The starting design is a nanobody that sits against a largely helical surface of its target, a PD(D/E)XK endonuclease domain-containing protein.

Target sequence: MAPNKSKAKGNRFEKEIVDTCELHEIKAVRAWGSNGRALGCHEEVDVLIDDKVKVQAKVRKKIPQWLKPSEHVDIQIVKEDRGKLYCIIELNDWIVDYKKKESK

Starting nanobody: QVQLVQSGGGLVQAGGSLRLSCAASVRDAILYPMGWYRQAPGKQRELVADISTKGYTYYADSGKGRFTISRDNAKNTVYLQMNRLKPEDTAVYYCHAIFSAGYPSKAWGQGTQVTVSS

Backbone model:
Amino acid sequence: MAPNKSKAKGNRFEKEIVDTCELHEIKAVRAWGSNGRALGCHEEVDVLIDDKVKVQAKVRKKIPQWLKPSEHVDIQIVKEDRGKLYCIIELNDWIVDYKKKESK
Amino acid sequence: QVQLVQSGGGLVQAGGSLRLSCAASVRDAILYPMGWYRQAPGKQRELVADISTKGYTYYADSGKGRFTISRDNAKNTVYLQMNRLKPEDTAVYYCHAIFSAGYPSKAWGQGTQVTVSS
Repeated sequence: MAPNKSKAKGNRFEKEIVDTCELHEIKAVRAWGSNGRALGCHEEVDVLIDDKVKVQAKVRKKIPQWLKPSEHVDIQIVKEDRGKLYCIIELNDWIVDYKKKESK
Repeated sequence: QVQLVQSGGGLVQAGGSLRLSCAASVRDAILYPMGWYRQAPGKQRELVADISTKGYTYYADSGKGRFTISRDNAKNTVYLQMNRLKPEDTAVYYCHAIFSAGYPSKAWGQGTQVTVSS
């Protein structure tokens, strides 16, 4: 059975996250069938990094440029006017820093 | 694709120091997450240190406290300063880079021999 384009694109993105982690020698596992319960997690979890970091993965053709941290910043912090603060960090930067913090 | 050209290495007595360099050849001045692995005779290749494009660093236990990874982004070059070298550090040292745009993959430098005599 051929998956639809949205599901196939999401599955490839989840594998990309796992492979990025593995290039840094950190364990990551995809939720089977895109259901986090296969990992012992909430159904929204798509990838589990290092047996504990619960990740939901979303991919789009484009995201707004102002969401992306530039080369001059460590973290892009964003919010809606009446909302919580969120951090956007480039994945490779996050992985290296995560490994440093966990090595103690 | 990126090509990685290593320099440094050689023979040093125990307790000595060496600095390894790895320059990424760039057509677009693209920066990559980079790092160092090593492979001793009869052993598997092992991670030594990583550095992100923004300078976040990670050190494996084997060199922690003795080795320092750094980078010069203007030269697209990564360095490994190795101090208080031990015979156990004898290995071929490989730099690597991770392509972060498009599908993730890894490139390797040609390797450089480090030999630490007792």

Residues are numbered sequentially along each chain, not by an antibody scheme. The binder's CDR2 lies along the target helix bearing Asp93, Val96 and Lys99, and reaches the loop around Ser70, while CDR1 touches target Asn92. CDR3 covers another helix, from target Lys15 to His24. In the framework, Tyr37 and Lys64 hydrogen-bond to target Glu25 and Ser103, respectively. All structures and effects on binding here are a prediction model's presumably reasonable guesses, not measurements.

## Mutant 1: Asp50Gln and Ile98Gln

Glutamine replaces both Asp50, which touches target Val96 and forms a salt bridge with Lys99, and Ile98, which rests against target Leu23 and His24. The calculation strongly disfavors the pair. No reliable pose emerges, so the cause is unclear, and the starting design stays.

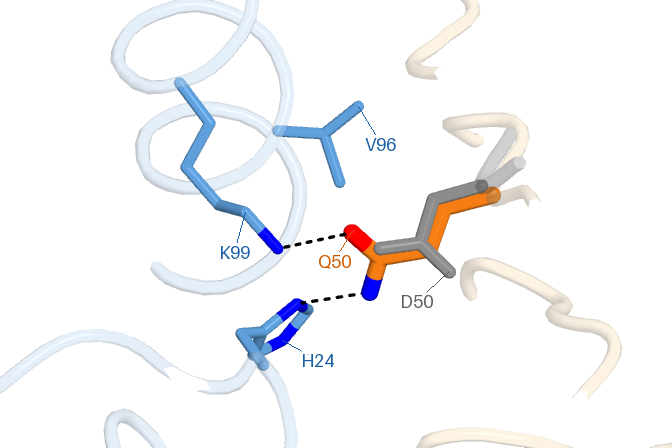
Asp50Gln, with the old side chain in gray, the new one in orange, and target His24, Val96 and Lys99 in blue. In every panel, a dashed line is a polar contact in that particular model; a bond that most other predictions lack is treated as absent in the text.

## Mutant 2: Tyr58Gln

Tyr58 in CDR2 lies against target Lys99 and Ser103. With glutamine there, the modelled interaction gets much stronger, and this becomes the best design so far.

Gln58 contacts target Val96, Lys99 and Lys100. In CDR1, Tyr32 now reaches target Glu90 and Asn92, and Pro33 reaches target His24, although binder Asp50 and Lys54 lose their salt bridges. A slimmer side chain may let the whole nanobody settle more comfortably against the helix.

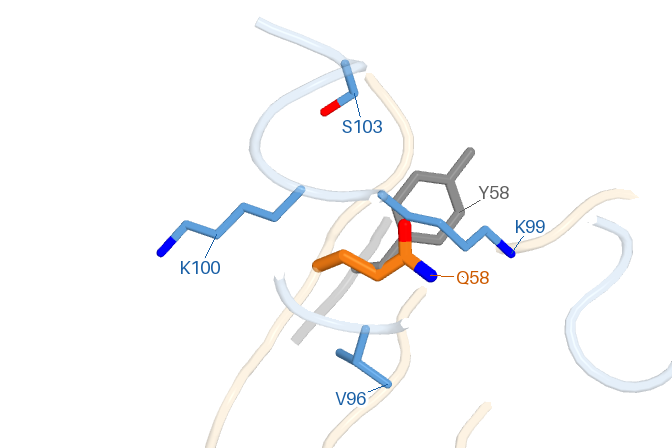
Tyr58Gln beside target Val96, Lys99, Lys100 and Ser103.

## Mutant 3: Tyr32Lys and Gln58Tyr

Tyr32, against target Glu90 and Asn92, becomes lysine, while Gln58, against target Val96, Lys99 and Lys100, reverts to tyrosine. In silico the mutant is about level with the best design so far, and it is not kept.

Lys32 forms a salt bridge with target Glu90, and Tyr58 touches only target Lys99. Since Tyr32Lys is the sole difference from the starting design, the new charge pair plausibly offsets the cost of tyrosine at 58.

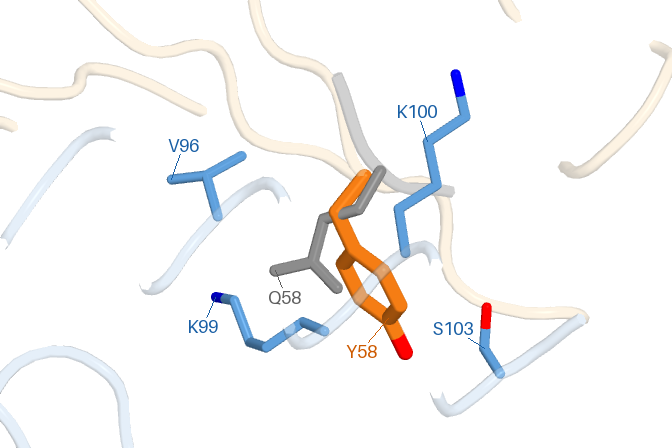
Gln58Tyr beside target Val96, Lys99, Lys100 and Ser103.

## Mutant 4: Gln58Leu

Leucine takes the place of Gln58 next to target Val96, Lys99 and Lys100. The calculation has no clear preference, so glutamine stays. Leu58 still touches both lysines, suggesting that fitting against their long carbon chains matters more than having an amide.

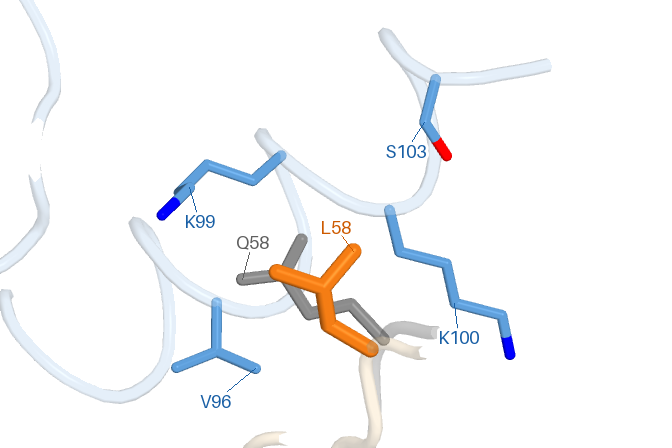
Gln58Leu with target Val96, Lys99, Lys100 and Ser103.

## Mutant 5: Pro104Asn and Ser105Glu

These CDR3 edits replace Pro104, which contacts target Glu16, and Ser105, which grazes target Leu23. The mutant underperforms in silico.

Asn104 trades its contact for a hydrogen bond to target Thr20, and Glu105 remains peripheral. Losing proline may loosen the loop, or the added negative charge may suit this acidic helix poorly; the two effects cannot be separated.

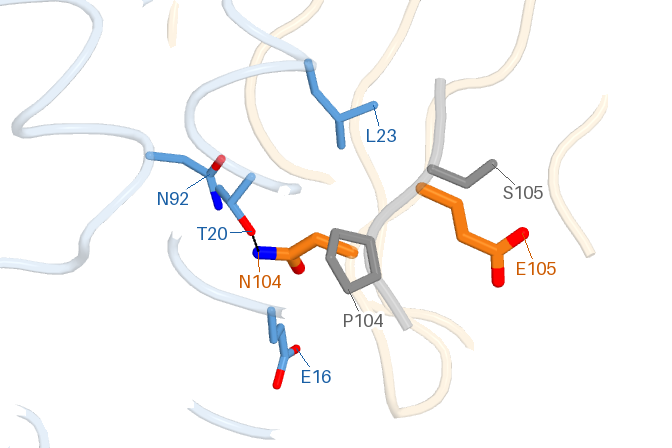
Pro104Asn and Ser105Glu near target Glu16, Thr20, Leu23 and Asn92.

## Mutant 6: Thr53Ser

This edit removes a methyl group from Thr53, a CDR2 residue that only brushes target Asp93. The modelled interaction is essentially unchanged, and threonine is retained. Serine makes the same marginal contact, so the methyl probably contributes little.

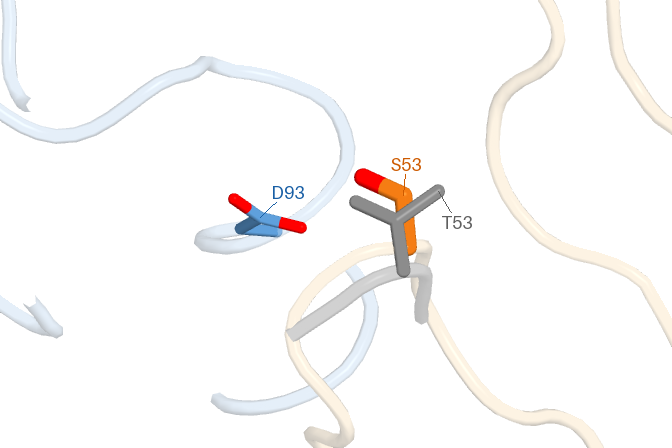
Thr53Ser next to target Asp93.

## Mutant 7: Pro104Ile

Pro104, resting on target Glu16, now changes alone, to isoleucine. The modelled interaction gets much weaker.

Ile104 touches target Asp19, Thr20 and Leu23, so a lack of contact is not the explanation. As with the asparagine mutant, the loop may miss proline's ring, which restricts the backbone and can hold it in shape.

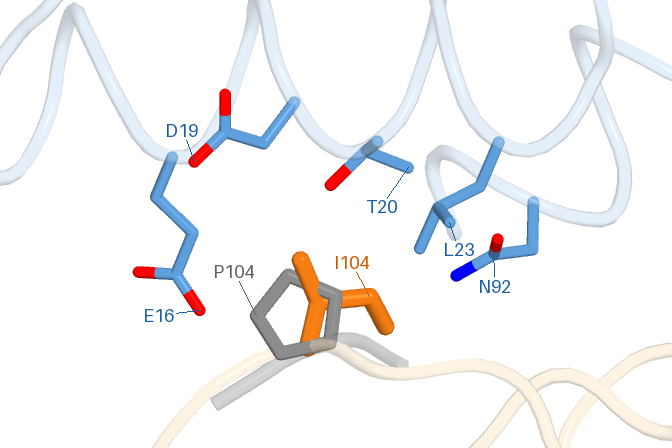
Pro104Ile among target Glu16, Asp19, Thr20 and Leu23.

## Mutant 8: Asp50Val

In the best design so far, Asp50 in CDR2 only skims target Val96. Swapping it for valine is heavily disfavored by the calculation, and the binder cannot be placed with confidence. The slight original contact does not explain this; aspartate may help maintain the binder's own shape or complement the target's nearby lysines.

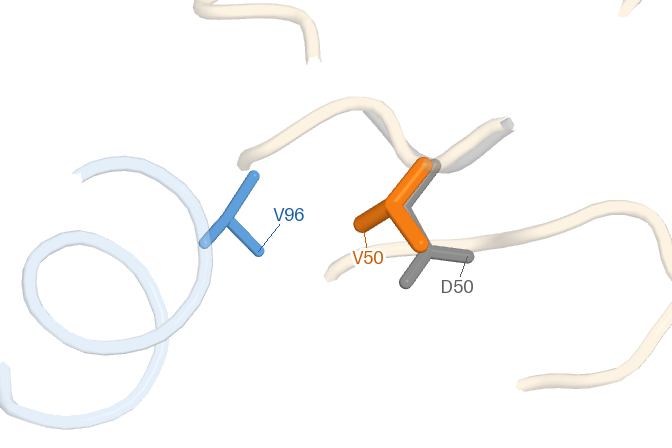
Asp50Val near target Val96, with the mutant laid onto the earlier design's pose.

## Mutant 9: Tyr56Thr

Threonine replaces Tyr56, whose ring extends from CDR2 across target Asp93, Val96 and Asp97. This mutant underperforms by a wide margin in silico. Its pose is uncertain, but a short side chain probably cannot cover the same stretch of helix.

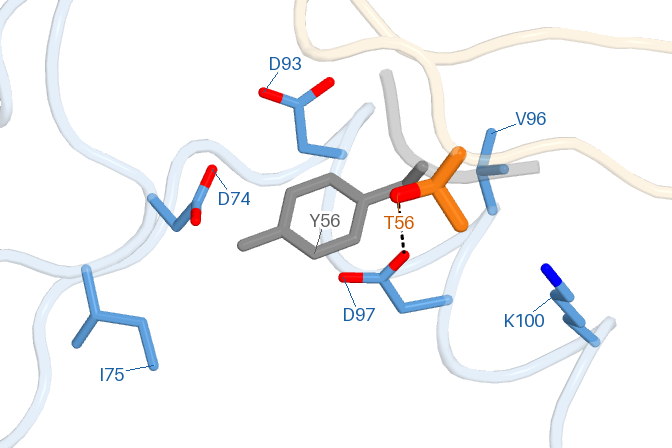
Tyr56Thr with target residues including Asp74, Asp93, Val96 and Asp97.

## Mutant 10: Asp50Ser and Tyr56Gly

Asp50, at the edge of target Val96, becomes serine, and Tyr56, lying over target Asp93, Val96 and Asp97, becomes glycine. The modelled interaction weakens sharply.

Neither new residue keeps a consistent contact, and binder Ser52 loses its hydrogen bond to target Asp93. CDR2's grip seems to loosen more widely, and either edit could be responsible.

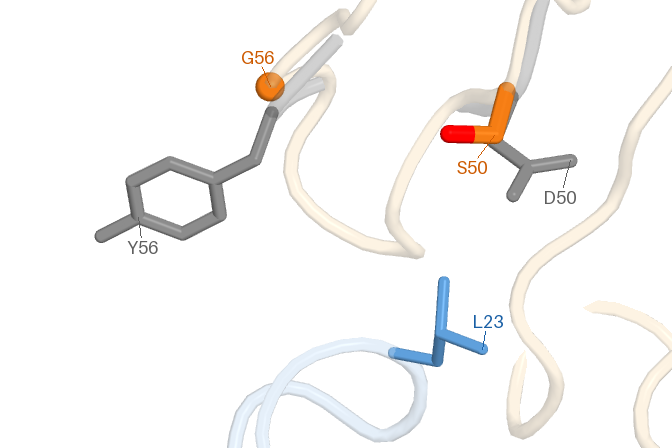
Tyr56Gly and Asp50Ser, with target Leu23 drawn and the old binder laid onto the new pose.

## Mutant 11: Ser52Asn

Ser52 in CDR2 nestles against target Asp93 and hydrogen-bonds to it. Asparagine in its place is strongly disfavored by the calculation, which finds no dependable pose. An amide can also donate hydrogen bonds, but it may be too large for a space that suits a small hydroxyl.

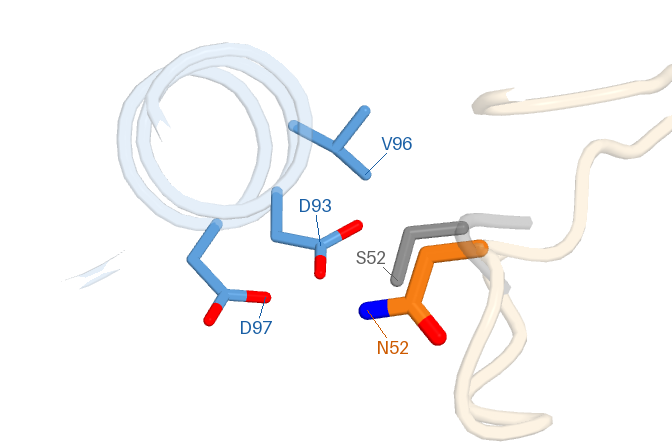
Ser52Asn beside target Asp93, Val96 and Asp97.

## Mutant 12: Lys54Tyr

Lys54 in CDR2 hydrogen-bonds to the backbone of target Ser70 and Val73 and leans on Asp93. With tyrosine here, the mutant greatly underperforms the best design so far in silico.

Tyr54 keeps the bond to target Ser70 and touches Glu71, but loses Val73. Binder Asp50 regains its salt bridge without rescuing the result. Lysine's charged tip likely suits this acidic patch, where it can serve several backbone carbonyls at once.

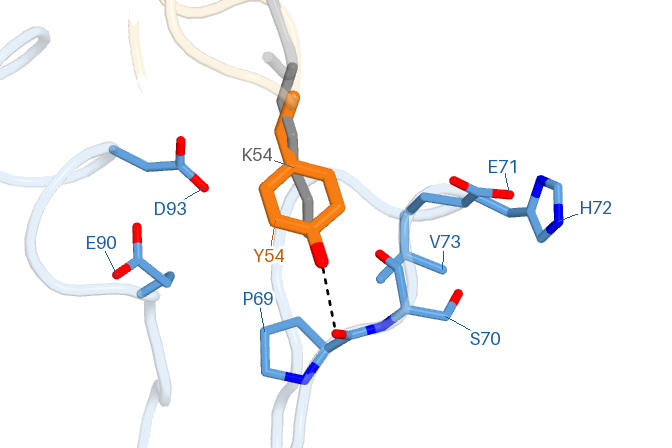
Lys54Tyr with target residues including Ser70, Glu71, Val73 and Asp93.

## Mutant 13: Tyr32Phe and Gln58Tyr

Tyr32, touching target Glu90 and Asn92, loses its hydroxyl, and Gln58, touching target Val96, Lys99 and Lys100, returns to tyrosine. The modelled interaction becomes far weaker.

Phe32 has no lasting contact, and binder Pro33 loses target His24 and Val96, though the salt bridges of binder Asp50 and Lys54 return. The reversion alone could explain the drop. Mutant 3 differs only in having lysine at 32, which suggests that a charge facing target Glu90 compensates where a plain ring cannot.

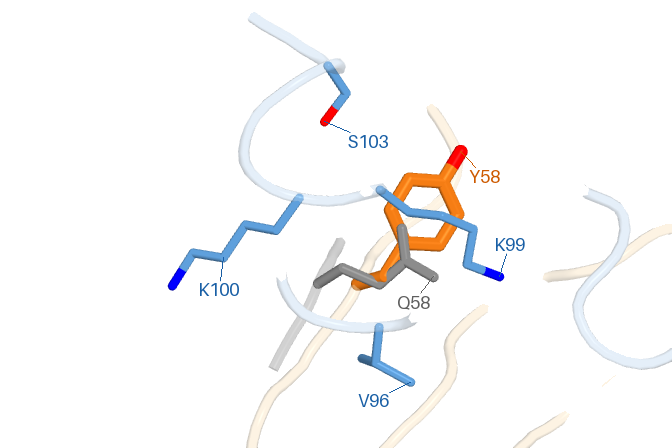
Gln58Tyr against target Val96, Lys99, Lys100 and Ser103.

## Mutant 14: Tyr103Val

Valine replaces Tyr103 in CDR3, which lies against target Glu16 and Asp19, hydrogen-bonding to the former's backbone and to the latter. The calculation disfavors this edit by a large margin. No trustworthy pose results, perhaps because valine has neither the reach nor the hydroxyl to anchor the loop.

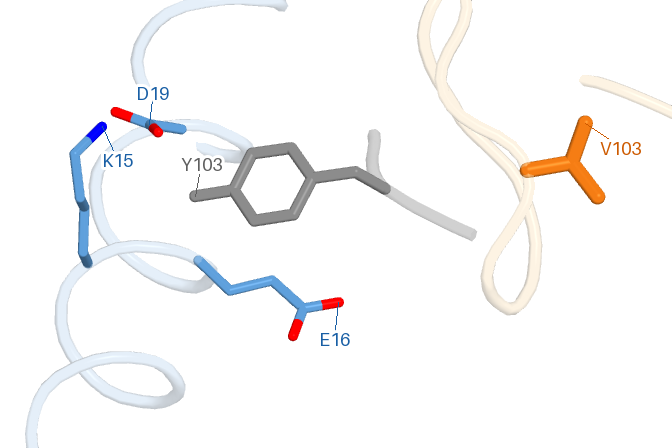
Tyr103Val near target Lys15, Glu16 and Asp19, with the mutant laid onto the earlier design's pose.

## Mutant 15: Thr53Ser and Lys54Glu

Thr53, scarcely touching target Asp93, becomes serine, while Lys54, bonded to the backbone of target Ser70 and Val73, becomes glutamate. The pair underperforms severely in silico, leaving the pose unresolved.

Because Thr53Ser alone is neutral, the charge reversal is the likelier cause. Glutamate cannot donate lysine's hydrogen bonds and would face the target's acidic side chains.

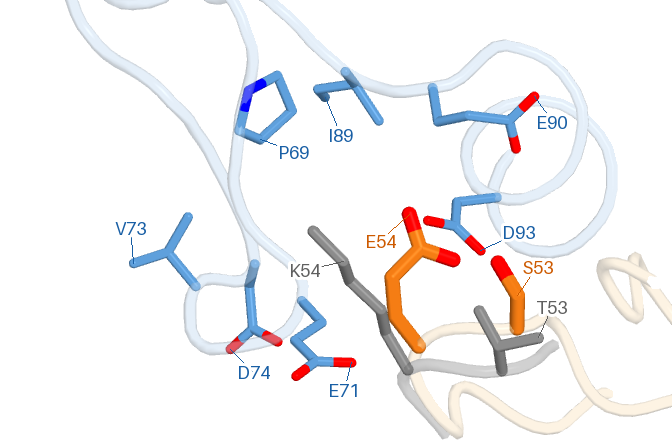
Lys54Glu and Thr53Ser near target Glu71, Val73, Asp74 and Asp93, with the mutant laid onto the earlier design's pose.

## Mutant 16: Lys106Ile

Lys106 in CDR3 rests on target Leu23 and hydrogen-bonds to its backbone. Changing it to isoleucine leaves the modelled interaction about the same, and lysine stays. Ile106 keeps the packing without the bond, so that bond may be dispensable, or repaid by hydrophobic contact.

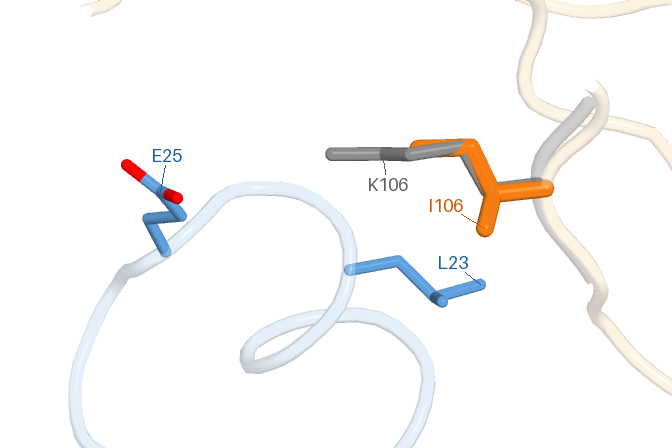
Lys106Ile beside target Leu23 and Glu25.

## Mutant 17: Pro33Val and Thr57Ser

Pro33 in CDR1, which contacts target His24, Asn92 and Val96, becomes valine. Thr57 in CDR2, just within reach of target Val96 and Lys100, becomes serine. The mutant outperforms the best design so far in silico, and both edits are kept.

Val33 contacts only target Val96, Ser57 stays marginal, and binder Lys64 regains its hydrogen bond to target Ser103. A subtle change in seating may be responsible, but neither edit is tested alone.

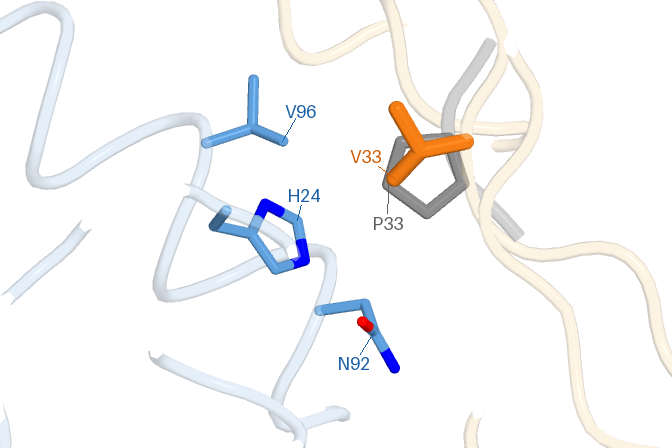
Pro33Val with target His24, Asn92 and Val96.

## What the target wants

The best design overall carries Pro33Val, Thr57Ser and Tyr58Gln. It far outperforms the start in silico, and its interface is predicted with confidence.

Final nanobody: QVQLVQSGGGLVQAGGSLRLSCAASVRDAILYVMGWYRQAPGKQRELVADISTKGYSQYADSGKGRFTISRDNAKNTVYLQMNRLKPEDTAVYYCHAIFSAGYPSKAWGQGTQVTVSS

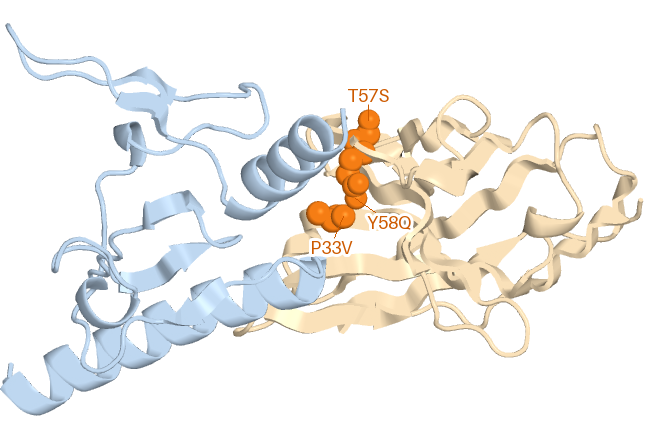
The whole final complex, with the target in pale blue, the binder in pale orange, and side chains that differ from the start as orange spheres.

In CDR2, the predictions favor a small hydroxyl at 52 for target Asp93, lysine at 54 for the backbone of target Ser70 and Val73, and a broad tyrosine ring at 56 across the helix. At 58 they prefer glutamine or leucine to tyrosine against target Lys99 and Lys100. They also favor keeping binder Asp50, despite its meager contact.

In CDR3, they favor tyrosine at 103 for target Glu16 and Asp19, with proline at 104, while 106 accepts lysine or isoleucine against target Leu23. In CDR1, position 32 engages target Glu90 as tyrosine or lysine, though lysine is tested only alongside Tyr58. Valine at 33 is favored together with serine at 57. Binder Tyr37, Lys64 and Ile98 also make contacts, but their individual worth is untested.

The predictions argue against shrinking the binder's Tyr56 or Tyr103, enlarging Ser52, replacing Asp50 or Pro104, and removing or reversing the charge of Lys54.